# A helical minibinder on a Streptomyces integrase

The binder covers a surface of a Streptomyces integrase built from short strands and loops. One side is rich in arginine and lysine, while the other is a long loop bearing prolines and a tryptophan. Two helices of the 71-residue minibinder lie across it.

Target: MALPKKGSRRITVDGIEYRWRIRRKPSYMQGLCWTPLTYAIEAASGSQPGTTLIVTSGQAHPSNWVGAEAVPIRPAHVAASIREARDRGWEPTKAGSPFQLDRSAGFIAQQ

Starting binder: DKIKALILLFSIHNKISDFLFDYAQDLIEKADEKGGSDEEKDDVYDSYVKIQNKINKIFKLLFIYIILHFQ

Here is the predicted structure of the unmutated complex.
Amino acid sequence: MALPKKGSRRITVDGIEYRWRIRRKPSYMQGLCWTPLTYAIEAASGSQPGTTLIVTSGQAHPSNWVGAEAVPIRPAHVAASIREARDRGWEPTKAGSPFQLDRSAGFIAQQ
Amino acid sequence: DKIKALILLFSIHNKISDFLFDYAQDLIEKADEKGGSDEEKDDVYDSYVKIQNKINKIFKLLFIYIILHFQ
């Protein structure tokens, strides 16, 4: 998706350029709700909308104050998610419903 | 009363958190548009997370205070 660029950052993985961004917590979940930190990834180039990759991390969104302290998402983590999603059949240039990747176990398991 | 104070506390926390997120996203986007380094963009995100964590700690203390001292 080339049109919505607010908050996005470019990243190149295996010769392909992507854009990624941390997603906002939905406002209707104010206060008491735990909301997972997710981020979205799209191919940076292309004439048509492709399939967005949505990655679910194992931590709460930084704005959720009930959980553990947030840890920043690094480009290396994003690159790993892109590679895993591609291995699982994500095709960033083909239209379709968002591709969901659950990486929550990786974050929770680290001490 | 206690419930009204808690509703207000959570509302204020949400507003501050949304502002911080939007402000950080704007800075990251501008840095990316100007061809800024990954380090520069990471620094903005790191600062956002650090500030949000501190605000969360303050609001946890305010939450406890309201629970213990409001009727």

All structures here are models, and the effects on binding are computed estimates that no experiment has tested. Substitutions are always in the binder, and each mutant is built on and compared with the current lead, initially the starting sequence.

## The basic rim and the tryptophan loop

F21->N/D32->N is predicted to be a large regression. In the starting design, F21 rests against target I22, R24 and H61, while D32 forms a salt bridge and backbone hydrogen bonds with target R10. The mutant gives up both an aromatic ring and a charge and cannot be placed reliably, so either loss could be responsible.

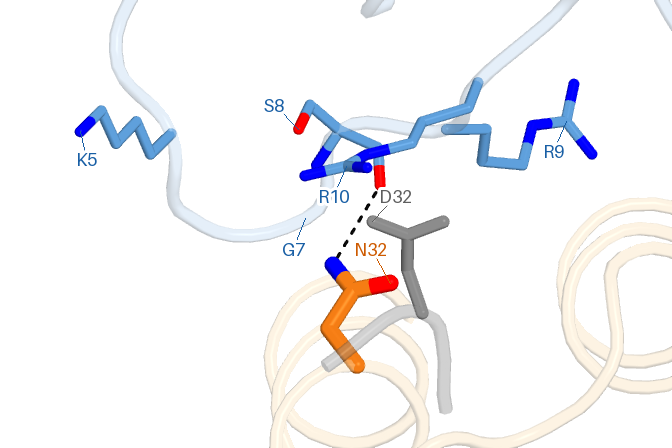
D32->N near target S8, R9 and R10, with the old side chain gray, the new one orange and target residues blue. Here and below, any dashes link polar atoms that lie close in one sampled model; some don't hold up in repeat predictions, and the text doesn't count them.

The predicted affinity of K60->Q comes out about even. Glutamine keeps the hydrogen bond to the backbone of target W65 but loses lysine's close contact with that residue, suggesting that the positive charge is dispensable.

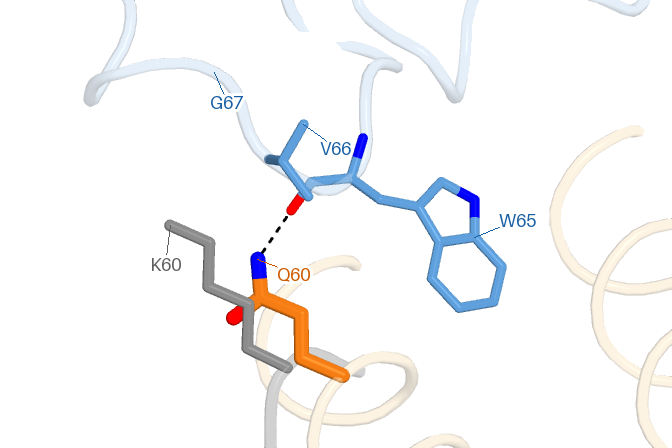
K60->Q beside target W65, V66 and G67.

E29->D is modeled as a roughly equivalent binder. The shorter acid leaves target K5, stays against K6 and gains a hydrogen bond to the G7 backbone. Gains and losses elsewhere may likewise balance, and the starting design remains the current lead.

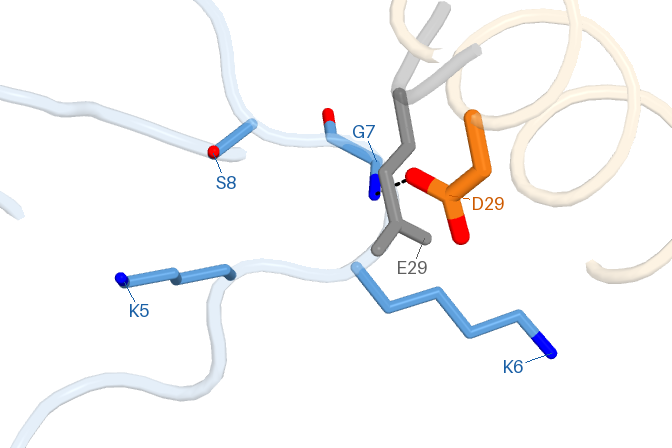
E29->D beside target K5, K6 and G7.

E29->Q/D32->E/K60->Q is a keeper, predicted to bind better, and becomes the current lead. Q29 touches only target K6, and Q60 retains its contacts with target W65. E32 lies against target R9 but lacks the bonds aspartate made to R10. These contacts do not explain the gain, and although K60->Q was neutral alone, no single substitution can be credited.

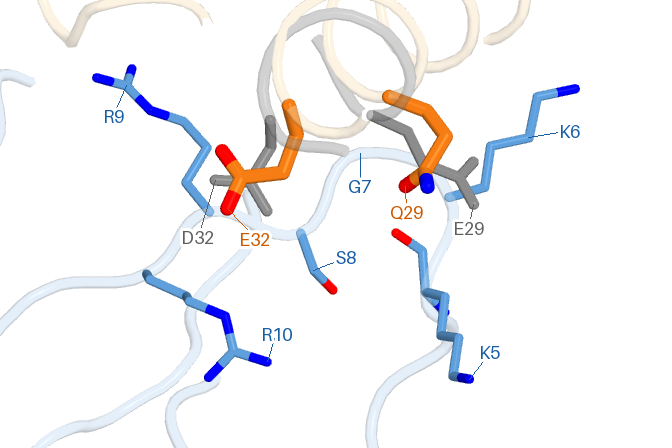
D32->E and E29->Q along target K5 to R10.

## Around target R9 and S63

Checked in silico, I7->V/E32->L/D38->K looks like a severe downgrade, with no dependable bound structure. I7 only grazed target Y28, but E32 and D38 both met target R9, the latter through a salt bridge. Removing these acids and adding a lysine plausibly makes the binder a poor electrostatic match.

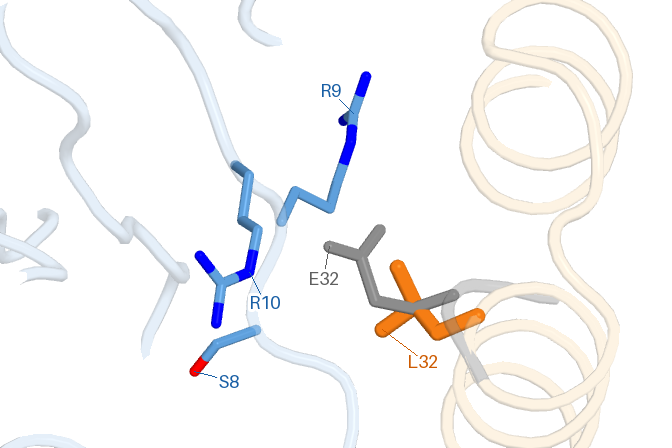
E32->L near target S8, R9 and R10.

Modeling K41->W/Q52->L/F63->M suggests much poorer binding. In the current lead, K41 lies against target R9 despite their like charges, Q52 against target P62 and S63, and F63 against target W65. The mutant finds no convincing placement, leaving the cause unresolved.

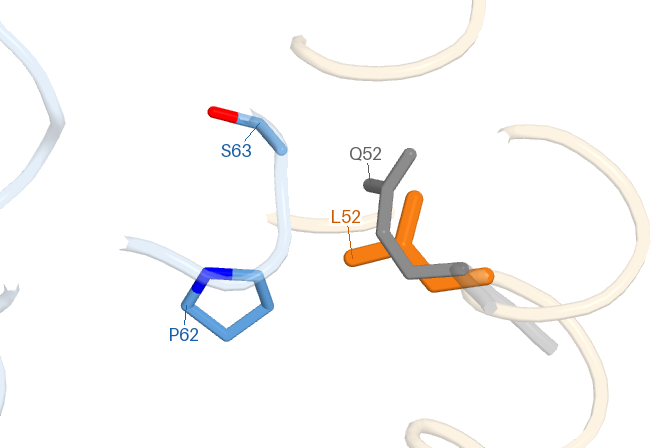
Q52->L near target P62 and S63, with the mutant overlaid on the earlier design's pose.

H13->Y/E32->N/K41->Y is a steep predicted regression. Y13 adds hydrogen bonds to the backbone of target S63 and W65, and Y41 touches target R9 without lysine's repulsion. N32, however, trades contact with R9 for a hydrogen bond to the target S8 backbone. The lost charge may outweigh the new bonds, though the tyrosines could also carry a cost.

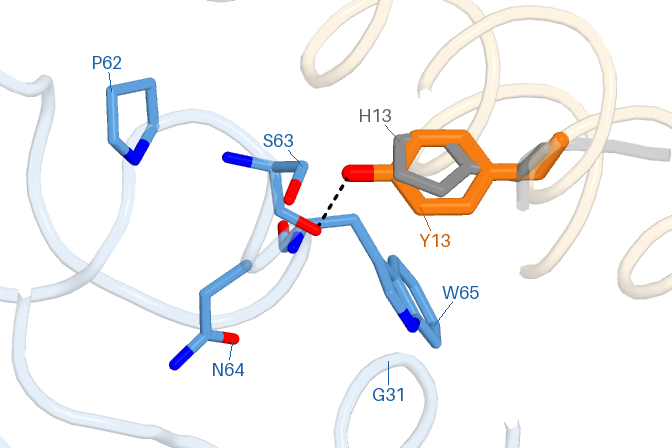
H13->Y beside target S63, N64 and W65.

## The first helix and the target's N-terminal region

The computed affinity of Q25->Y/Q29->Y comes out ahead, making this mutant the current lead. Q25 touched target K6 and G7; Y25 spreads over G7, S8 and R21 and hydrogen-bonds to the I22 backbone. Y29 covers target K5 as well as K6, and binder E32 gains a salt bridge to target R19. Flat rings probably suit the exposed backbone and long basic side chains here, although the two tyrosines' contributions cannot be separated.

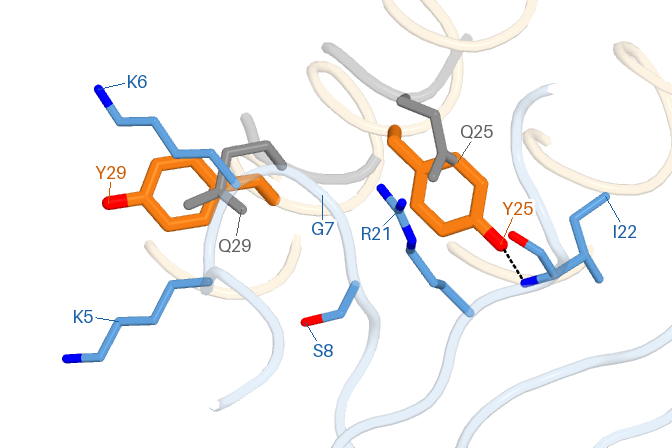
Q25->Y and Q29->Y against target K5 to S8, R21 and I22.

Y29->N/D42->E/Y45->R is predicted to be a weaker binder. N29 leaves target K5 and K6 and merely brushes S8 and R9. E42 shifts the salt bridge from target R9 to R74, while R45 keeps target P72 and reaches P75 but abandons I22 and I73. Less aromatic coverage and more positive charge are both plausible costs.

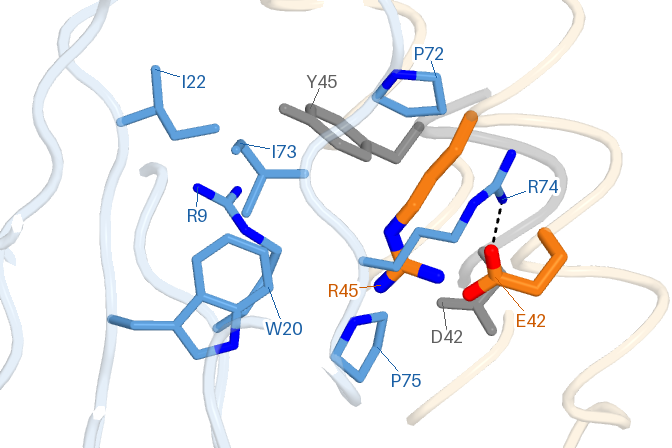
Y45->R and D42->E among target R9, I22 and P72 to P75.

E32->R/D42->E is dropped, with far worse predicted binding. R32 forfeits the salt bridge to target R19 and the hydrogen bond to the R10 backbone, and sets its positive charge beside R10. E42 again pairs with target R74 instead of R9. Repulsion is a likely contributor.

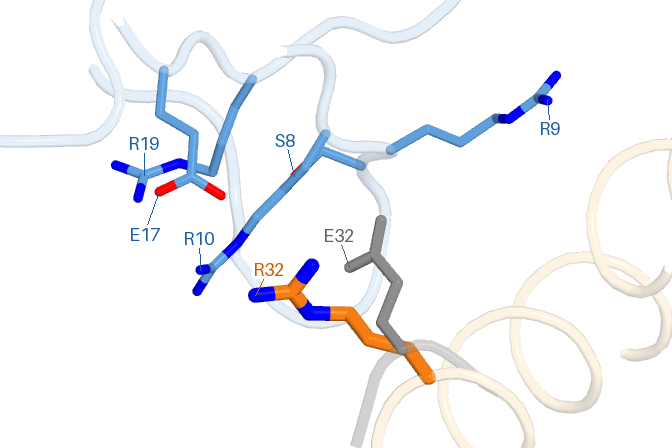
E32->R near target R9, R10 and R19.

In silico, F21->W/Y25->H looks like a major downgrade. W21 adds target R23 and H61 to the I22 and R24 contacts of phenylalanine. H25 keeps only target G7, losing S8, R21 and the bond to the I22 backbone, and binder E32 parts from target R19. The larger ring at 21 apparently fails to compensate, and may itself disturb the fit.

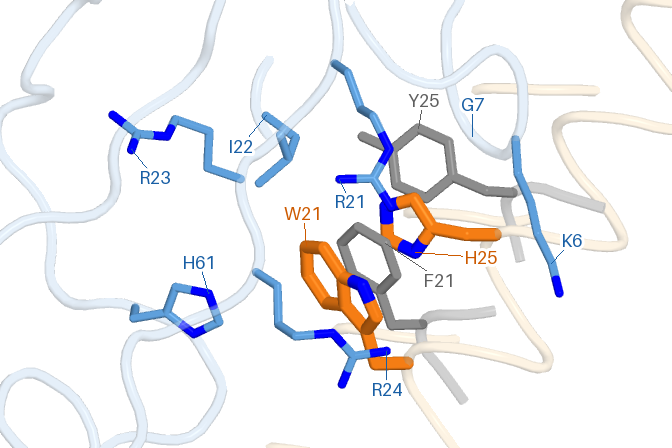
F21->W and Y25->H near target G7 and R21 to R24.

## The second helix and the long loop

Calculations on D38->S/N53->Q suggest much poorer binding. S38 still hydrogen-bonds to target R9, but without a charge. N53 nestled against target E69 and A70 and hydrogen-bonded to both, whereas Q53 holds no lasting contact. One extra methylene may carry the amide past its partners, though D38->S could share the blame.

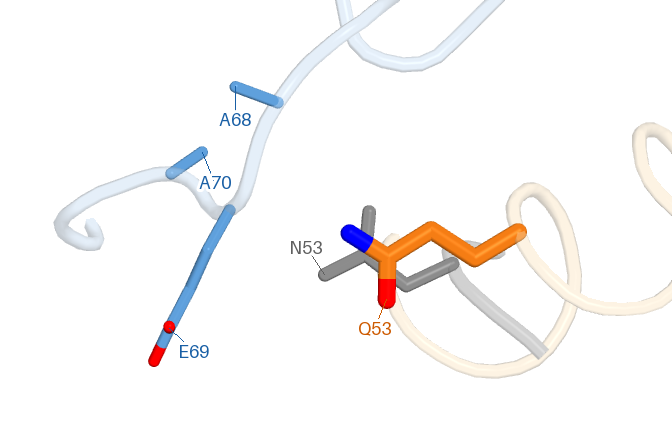
N53->Q beside target A68, E69 and A70.

H13->I/D26->E/E32->W is a large predicted regression, and its bound arrangement is uncertain. H13 touched target S63, and D26 scarcely reached target K6. E32 engaged target R9, R10 and R19, so replacing it with a bulky neutral ring is the most suspect change.

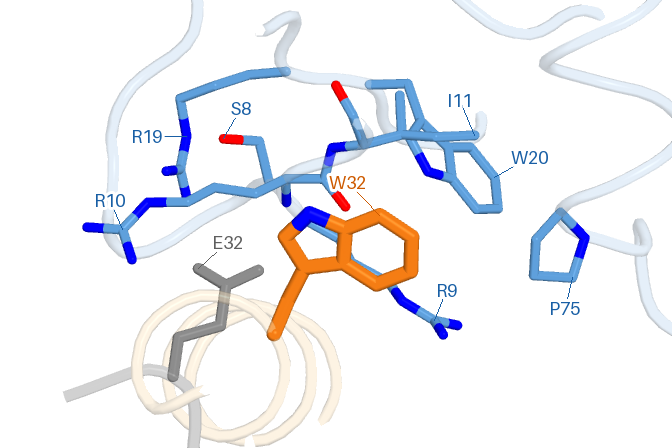
E32->W near target R9, R10 and R19, with the mutant superimposed on the earlier design's pose.

The estimated affinity of D43->A comes out about level, and the substitution is not retained. Neither side chain makes sustained contact with the target, which suggests that an acid offers little without a partner in reach.

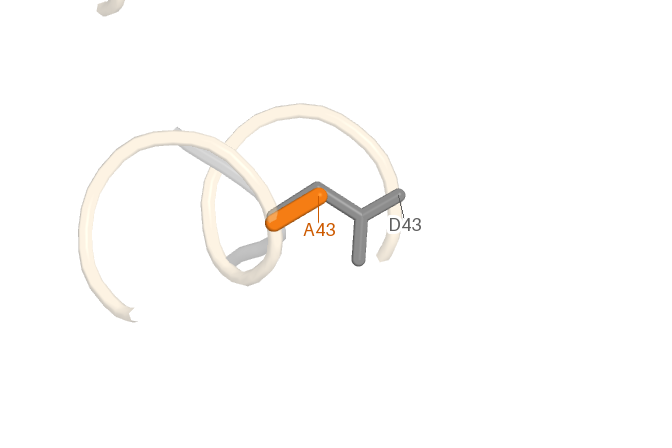
D43->A, with no target residue close enough to be drawn.

H13->Q is predicted to be a stronger binder and becomes the current lead. Histidine lay against target S63, while glutamine only skims N64. The gain belongs to this substitution alone, but the contacts do not account for it.

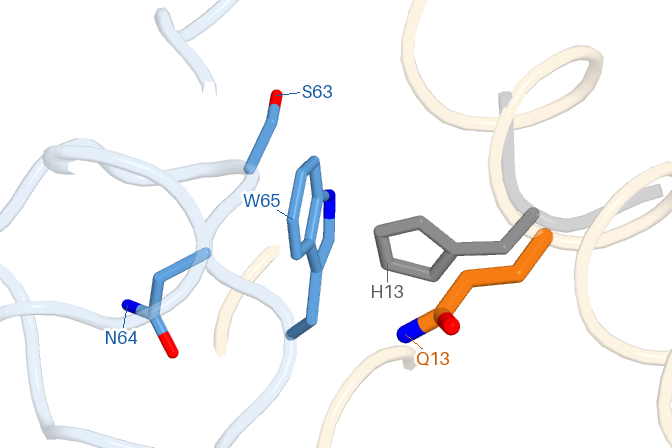
H13->Q beside target S63, N64 and W65.

## The arginine cluster

Y25->F/E32->S is set aside, as it is expected to bind worse. F25 touches target G7 and I22 but loses S8, R21 and the hydrogen bond to the I22 backbone, consistent with a role for the tyrosine hydroxyl. S32 keeps none of glutamate's interactions, including its salt bridges to target R10 and R19.

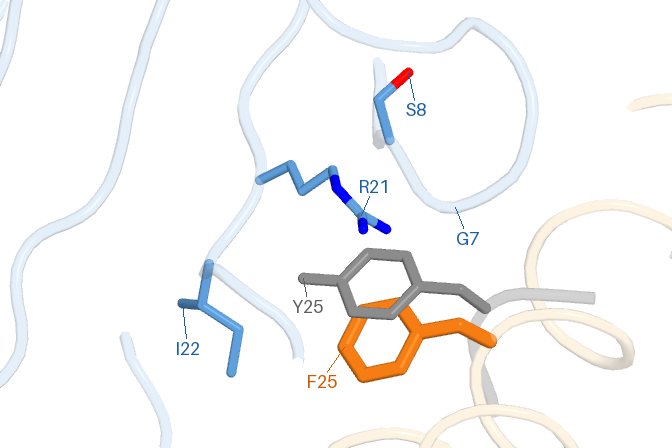
Y25->F near target G7, S8, R21 and I22.

Checked computationally, Y25->F/E32->R looks like a drastic downgrade. F25 retains only target G7, and R32 crowds the like charge of target R10. This mutant differs from the preceding one only at position 32, so its larger loss suggests that reversing the charge costs more than removing it.

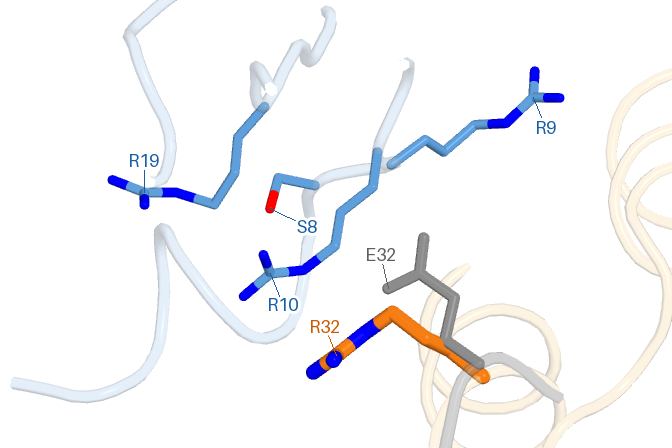
E32->R facing target R9, R10 and R19.

Modeling K41->Q/D42->W suggests poorer binding. Q41 removes a like charge near target R9 and makes a backbone hydrogen bond to it. W42 spreads across target R9, W20, R74 and P75 but sacrifices the R9 salt bridge, while binder Y25 loses its hold on target R21 and the I22 backbone. Added bulk seems a poor exchange for the ion pair.

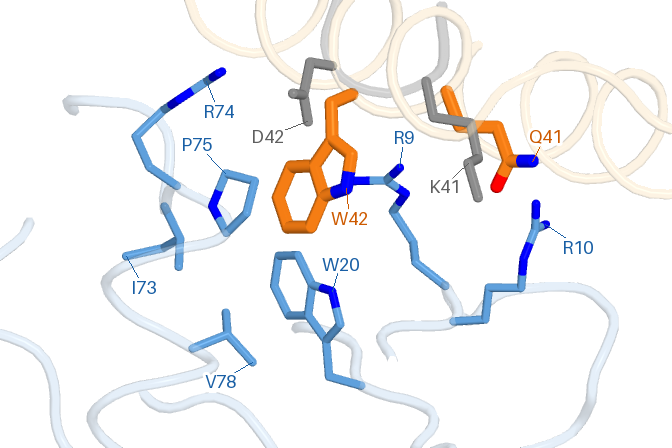
D42->W and K41->Q near target R9, W20, R74 and P75.

## The interface as a whole

The best design carries H13->Q/Q25->Y/E29->Y/D32->E/K60->Q. It has a confidently modeled interface and is predicted to bind far better than the start.

Final binder: DKIKALILLFSIQNKISDFLFDYAYDLIYKAEEKGGSDEEKDDVYDSYVKIQNKINKIFQLLFIYIILHFQ

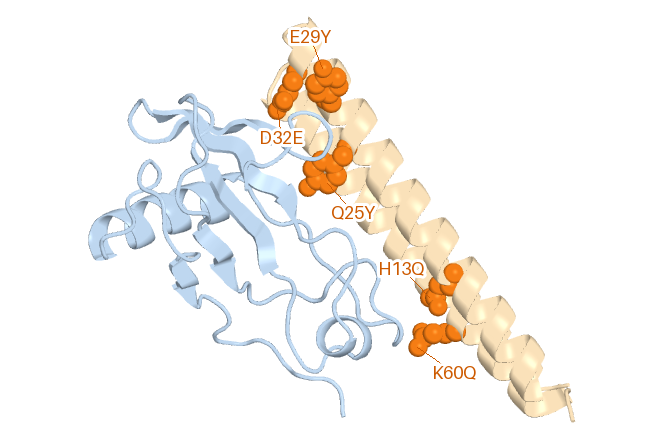
The final complex, with the target pale blue, the binder pale orange and side chains that differ from the start shown as orange spheres.

The predictions favor acids placed within reach of the target's arginines: binder E32 at R10 and R19, and binder D42 at R9. Every mutant that removes the acid at 32 or alters 38 or 42 fares worse, though always alongside other substitutions. They also favor rings over the neighboring surface, with binder Y25 bonding to the target I22 backbone, Y29 covering target K5 and K6, F21 against target I22 and R24, and Y45 against target I22, P72 and I73.

Along the long loop, the models favor amides: binder N53 at target E69 and A70, and glutamine at 13, with glutamine also tolerated at 60. The changes to avoid are new positive charges beside the arginine cluster, longer side chains where a short polar one already fits, and bulk gained at the price of a salt bridge.